The target is PDIA6, a protein disulfide isomerase family member from the lancelet Branchiostoma lanceolatum. The site lay mainly on a methionine-rich helix near the end of the chain shown, and on nearby loops.

Target sequence: MEITTGWFAVAFLAATVHALYGPADDVKELTAKNFKKMVVKSDEVWMVKFYSPGCAKSKKLVKEWKKAATALKGAVKVGAVDMDAHGSAAKPYKVSETPTIKVFGANKKKPTDYEGKMTAAAIEEAGMMAALMAGKFEL

The binder was a nanobody, numbered here sequentially along its chain.

Starting sequence: QVQLQESGGGLVQAGGSLRLSCAASGSTLKNYVVGWYRQAPGKQRELVAVILRELESYADSVKGRFTISRDNAKNTVYLQMDSLRPEDTAVYYCNAFHKDNIGEHYWGQGTQVTVSS

All structures and binding outcomes were predicted from computer models, not measured. The starting design had no reliable position on the target.

The first design made R53N+L55S+F97W, two mutations in CDR2 and one in CDR3, where no contacts could yet be assigned. With these, the binder was expected to bind less tightly. It too lacked a reliable placement, leaving no structural explanation.

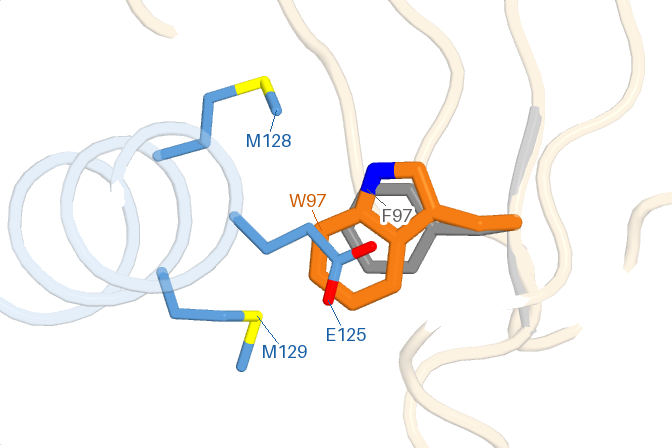
F97W near target Glu125, Met128 and Met129, the old binder overlaid on the new pose, with the old side chain gray, the new orange and target residues blue. Dashes in these pictures mark polar contacts in a single prediction; the text follows the consensus of the predictions, so the two can differ.

R53Y+S57M+Y58V changed three CDR2 residues of the still unplaced starting design. Its complex was predicted to form more readily, and it became the best design so far. Tyr53 lay against target Glu125, Val58 grazed Met133, and Met57 spread over Ala126, Met129, Ala130 and Met133. A flexible, nonpolar methionine plausibly suited that greasy helix face, though the three mutations shared the credit.

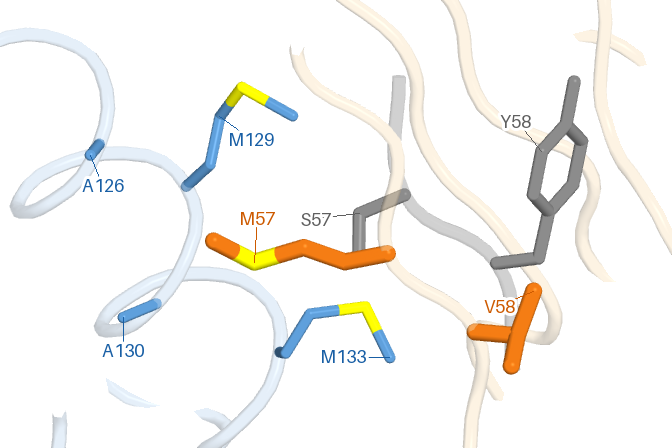
S57M and Y58V with target Ala126, Met129, Ala130 and Met133.

In E56T+V58Y+H105N, the outgoing Glu56 and Val58 had brushed target Met129 and Met133, while CDR3's His105 had rested on Leu139. The predicted effect was weaker binding. No dependable pose remained, so no single mutation could be blamed.

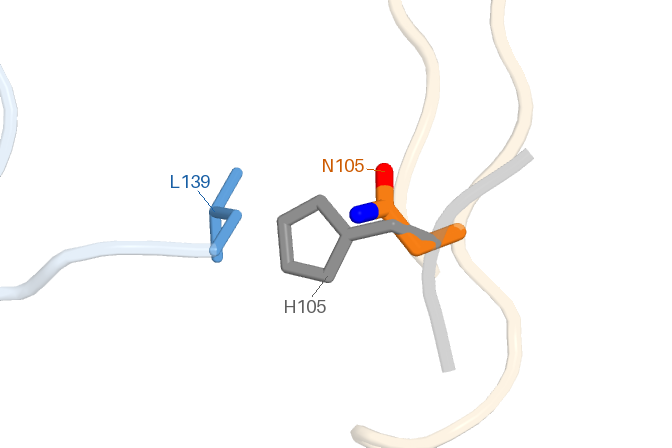
H105N with target Leu139.

G103K+H105N replaced that same histidine along with CDR3's Gly103, which had no lasting contact. This variant was predicted to be a better binder and was carried forward. Neither new residue held the target steadily, but binder Leu55 gained target Tyr114, Asp60 gained target Asn107, and Phe97 gained Leu139 as binder Trp107 lost it. The benefit may have come indirectly, through a shift in fit.

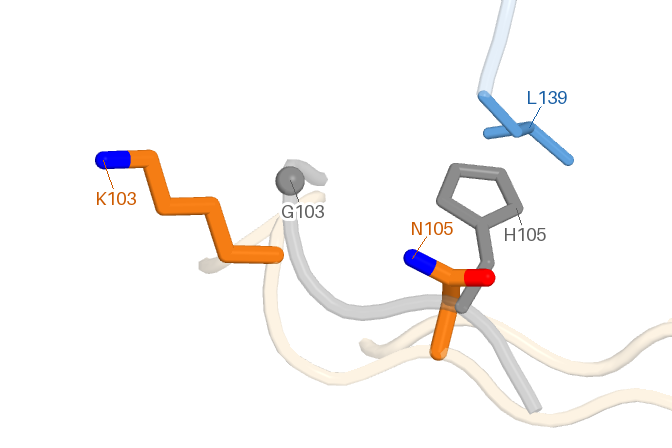
H105N and G103K near target Leu139, the old binder overlaid on the new pose.

M57S+N105H exchanged the methionine covering the target helix and an asparagine without steady contacts. The model predicted a large loss in affinity. Ser57 reached only target Met133, and although His105 regained Leu139, the previous design's added contacts vanished. A small polar serine probably left too much of the helix uncovered.

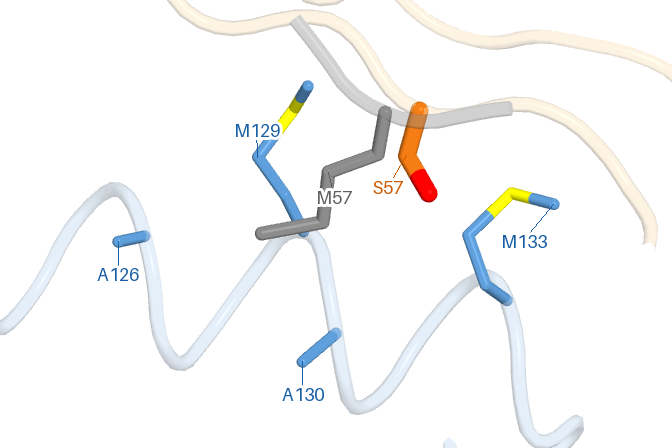
M57S with target Ala126, Met129, Ala130 and Met133.

I102V+N105Y altered Asn105 again, plus CDR3's Ile102, which had nestled against target Phe137 and Leu139. The binder was expected to bind less tightly. Val102 merely skimmed Leu139 and Tyr105 found no steady partner. Binder Phe97 picked up Phe137, but the shorter valine may have filled this hydrophobic spot less well.

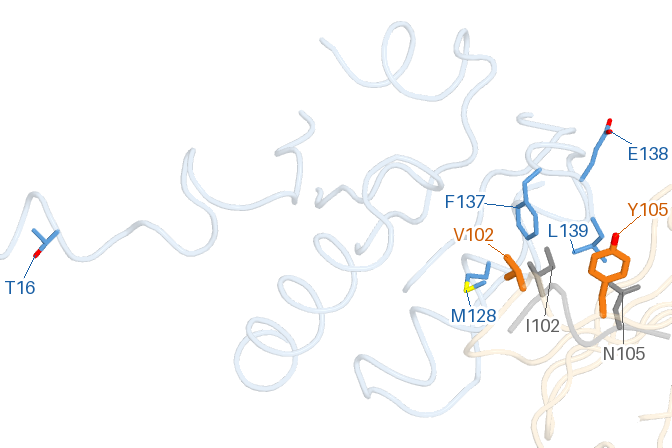
I102V and N105Y with target Met128, Phe137 and Leu139.

L55I+D100Q changed a leucine touching target Tyr114, Glu125, Ala126 and Met129, and a CDR3 aspartate with no stable contact. The complex was predicted to form far less readily. Ile55 missed Tyr114, Met57 lost Ala126, and Asp60 lost its hydrogen bond to target Asn107. Isoleucine branches closer to the backbone and may have displaced CDR2, though Gln100, still out of contact, could have contributed.

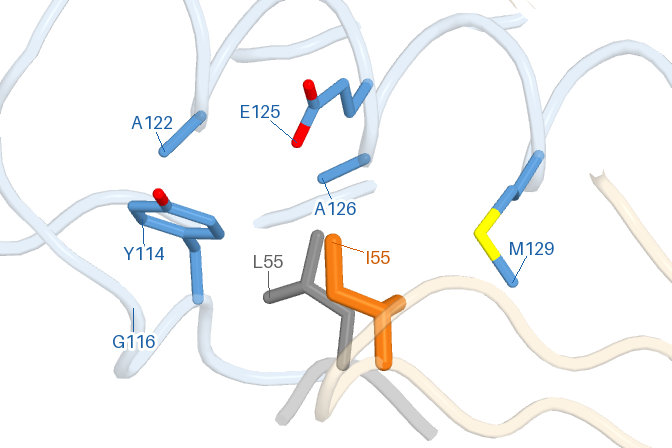
L55I with target Tyr114, Glu125, Ala126 and Met129.

For I51R+F97M, the old Ile51 had grazed target Met129, and Phe97 had lain against Met128, Leu132 and Leu139. The computed effect was much weaker binding, with no reliable pose. Either introducing a charge at the base of CDR2 or removing an aromatic ring from a nonpolar patch could have been responsible.

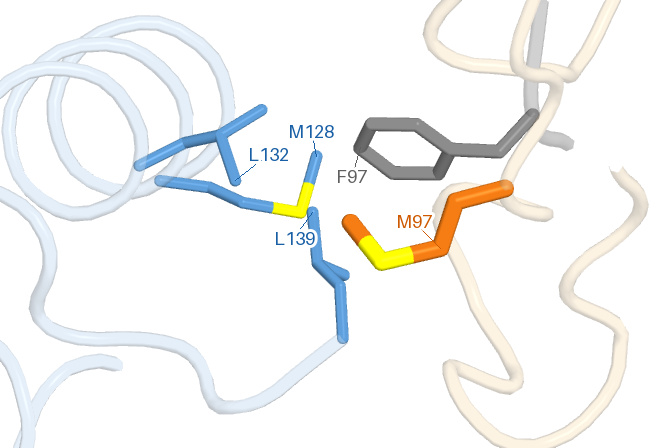
F97M with target Met128, Leu132 and Leu139.

M57S+V58Y+N105H again replaced the helix-covering Met57 and the free Asn105, now with Val58 at the edge of target Met133. This was predicted to be a far worse binder than the best design so far. Ser57 kept only Met133, the bulkier Tyr58 added no contact, and the hydrogen bond to target Asn107 disappeared. Lost helix coverage was again a plausible cause.

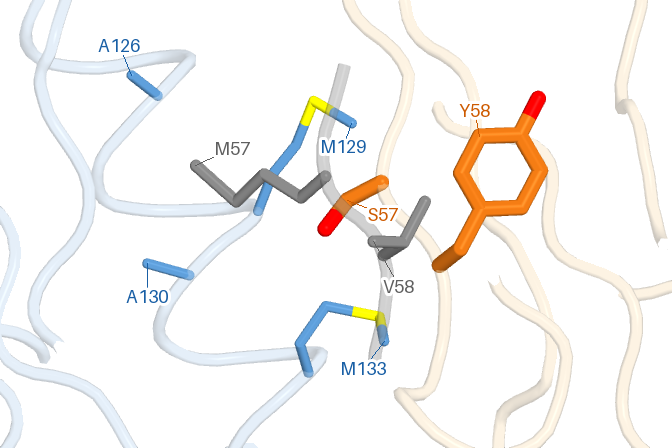
M57S and V58Y with target Ala126, Met129, Ala130 and Met133.

L52Y+D100N changed CDR2's Leu52, which had sat against target Glu125 and Met129, and the noncontacting Asp100. A large loss in affinity was computed, and the binder could no longer be placed with confidence. Tyrosine may have been too bulky so close to the helix.

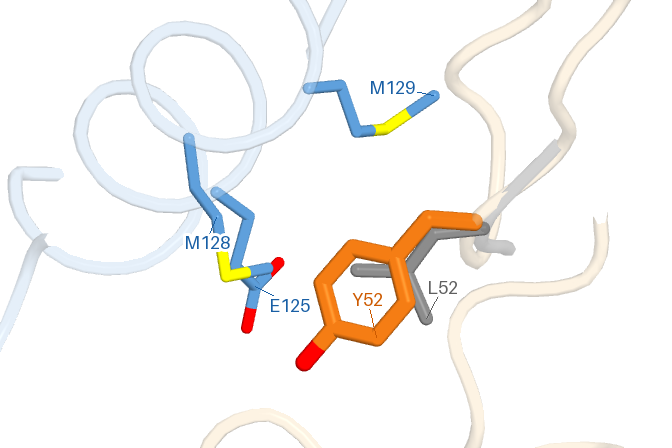
L52Y near target Glu125, Met128 and Met129, the variant overlaid on the earlier pose.

I51L+Y53R swapped an isoleucine brushing target Met129 and the tyrosine lying on Glu125. The binder was expected to bind much less tightly. Leu51 still brushed Met129 and Arg53 formed a salt bridge with Glu125, but Leu55 and Asp60 lost packing contacts. An exposed charge pair competes with water, and this one apparently did not offset the other changes.

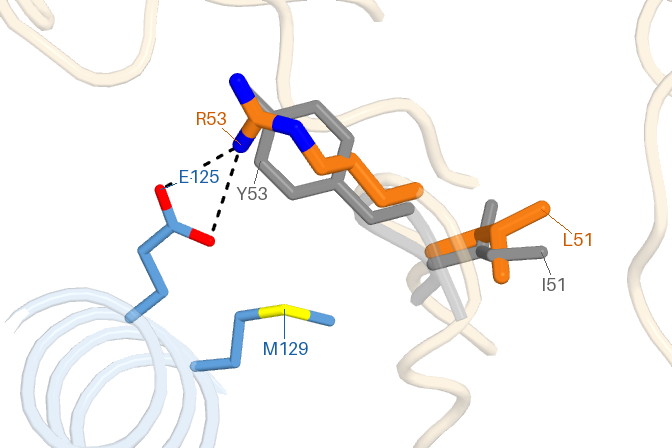
Y53R and I51L with target Glu125 and Met129.

Y32K+E56T replaced CDR1's Tyr32, which had no steady contact, and Glu56, at the fringe of target Met129. The complex was predicted to form more readily, making this the best design so far. The new residues touched no more than the old. Elsewhere, binder Lys99 gained target Met128, and Asn105 and Trp107 gained Leu139, while Leu55 and Asp60 shed some packing. Both mutations made the binder more positive, perhaps suiting the helix's glutamates, but the contacts did not settle the cause.

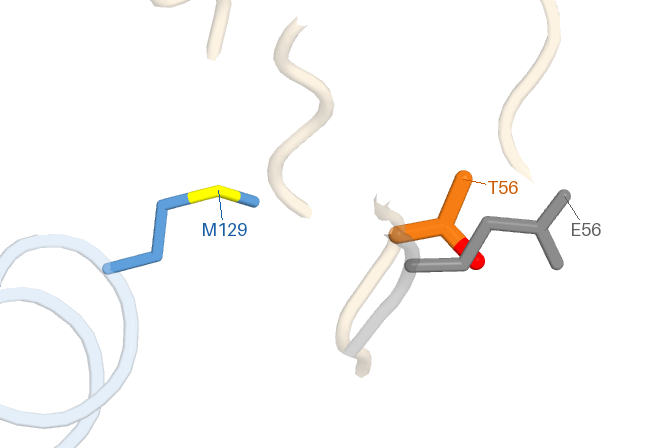
E56T with target Met129.

L55P+T56Q+F97V changed Leu55, then on target Ala126 and Met129, Thr56, beside Met129, and Phe97, on Leu132 and Leu139. The expected effect was much weaker binding, and no trustworthy pose emerged. Proline may have distorted CDR2, and valine offered far less surface than phenylalanine.

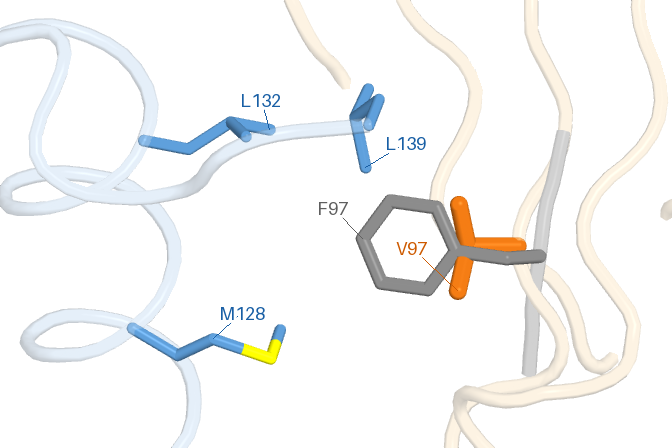
F97V near target Met128, Leu132 and Leu139, the variant overlaid on the earlier pose.

L52I+L55V+T56S made conservative swaps in three residues around target Met129, the leucines also touching Glu125 and Ala126, respectively. The variant was predicted to be a worse binder. Ile52 and Ser56 kept their predecessors' contacts, but Val55 and Met57 lost Ala126, and Val50 lost Met133. As with isoleucine, branching near the backbone at position 55 may have loosened the fit.

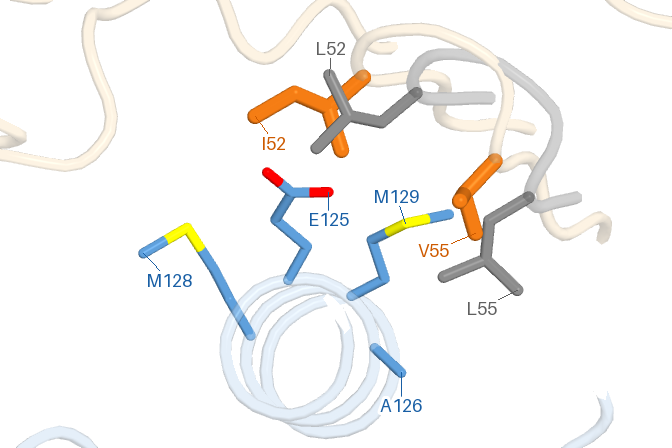
L52I and L55V with target Glu125, Ala126 and Met129.

M57S+I102P replaced the methionine on the target helix and the isoleucine on target Phe137 and Leu139. The model predicted a loss in affinity. Ser57 only skimmed Met129 and Met133, Pro102 kept just Phe137, and binder Tyr37 and Trp107 left Leu139. Both hydrophobic patches seemed less well covered.

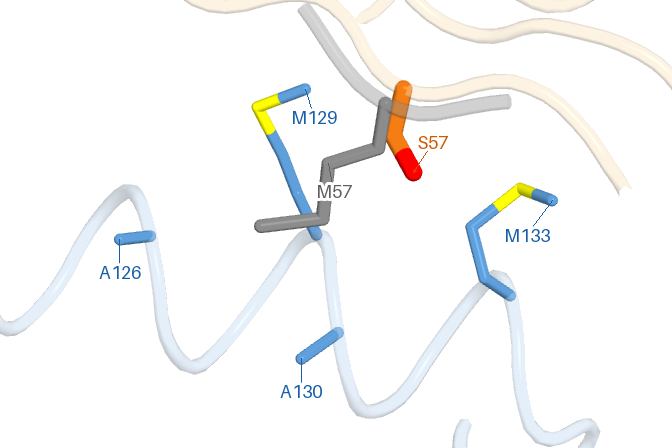
M57S with target Ala126, Met129, Ala130 and Met133.

M57A+K103L changed the same methionine and a lysine without lasting contacts. The binder was expected to bind less tightly. Ala57 reached only target Met133, and Leu103 found no steady partner. Since alanine is nonpolar, this suggested that position 57 needed length as well.

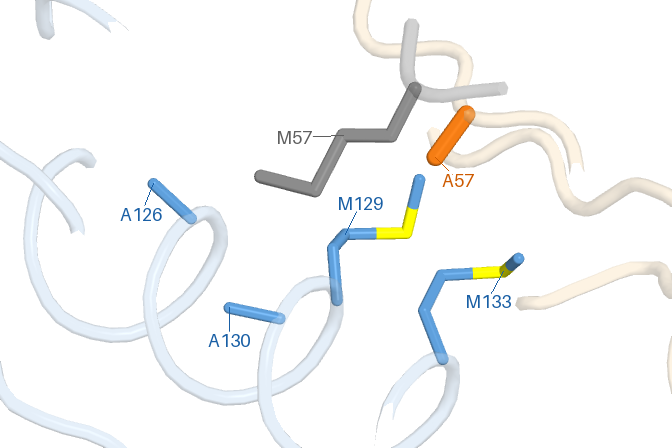
M57A with target Ala126, Met129, Ala130 and Met133.

L52Y+I102L altered the leucine on target Glu125 and Met129 and the isoleucine on Phe137 and Leu139. The complex was predicted to form far less readily, with no dependable pose. Both designs bearing Tyr52 had now lost their placement, pointing to crowding there, though neither isolated it.

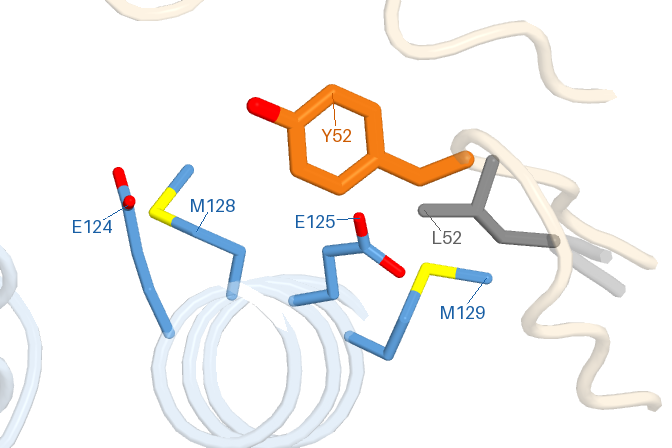
L52Y with target Glu125, Met128 and Met129.

The best design overall carried Y32K+R53Y+E56T+S57M+Y58V+G103K+H105N. It was predicted to bind far better than the start, with moderate confidence in its modelled interface.

Final sequence: QVQLQESGGGLVQAGGSLRLSCAASGSTLKNKVVGWYRQAPGKQRELVAVILYELTMVADSVKGRFTISRDNAKNTVYLQMDSLRPEDTAVYYCNAFHKDNIKENYWGQGTQVTVSS

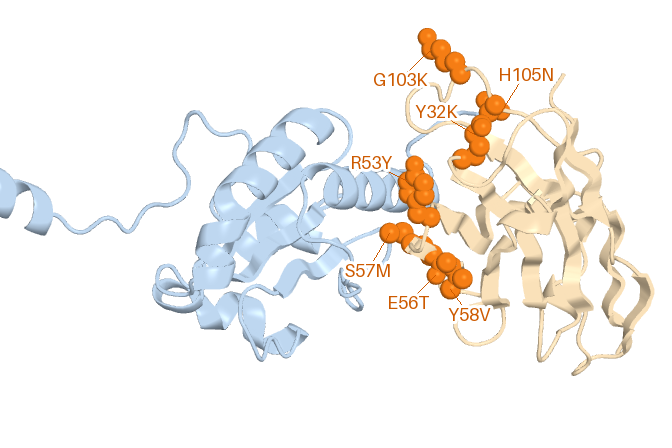
The final complex, target pale blue and binder pale orange, with side chains that differ from the start as orange spheres.

For this target, the predictions favored broad nonpolar coverage of two patches. On the helix, that meant a long hydrophobic side chain at binder position 57, leucines at 52 and 55 and tyrosine at 53, supported by Leu47 and Val50. Around target Leu132, Phe137 and Leu139, it meant an aromatic ring at 97 and isoleucine at 102, with binder Tyr37, Asn105 and Trp107 also meeting Leu139. Binder Asp60 added a hydrogen bond to target Asn107. Although mutations were never tested singly, the predictions argued against small residues at 57, tyrosine at 52, isoleucine, valine or proline at 55, replacing Phe97 or Ile102, and trading packing for a salt bridge at 53.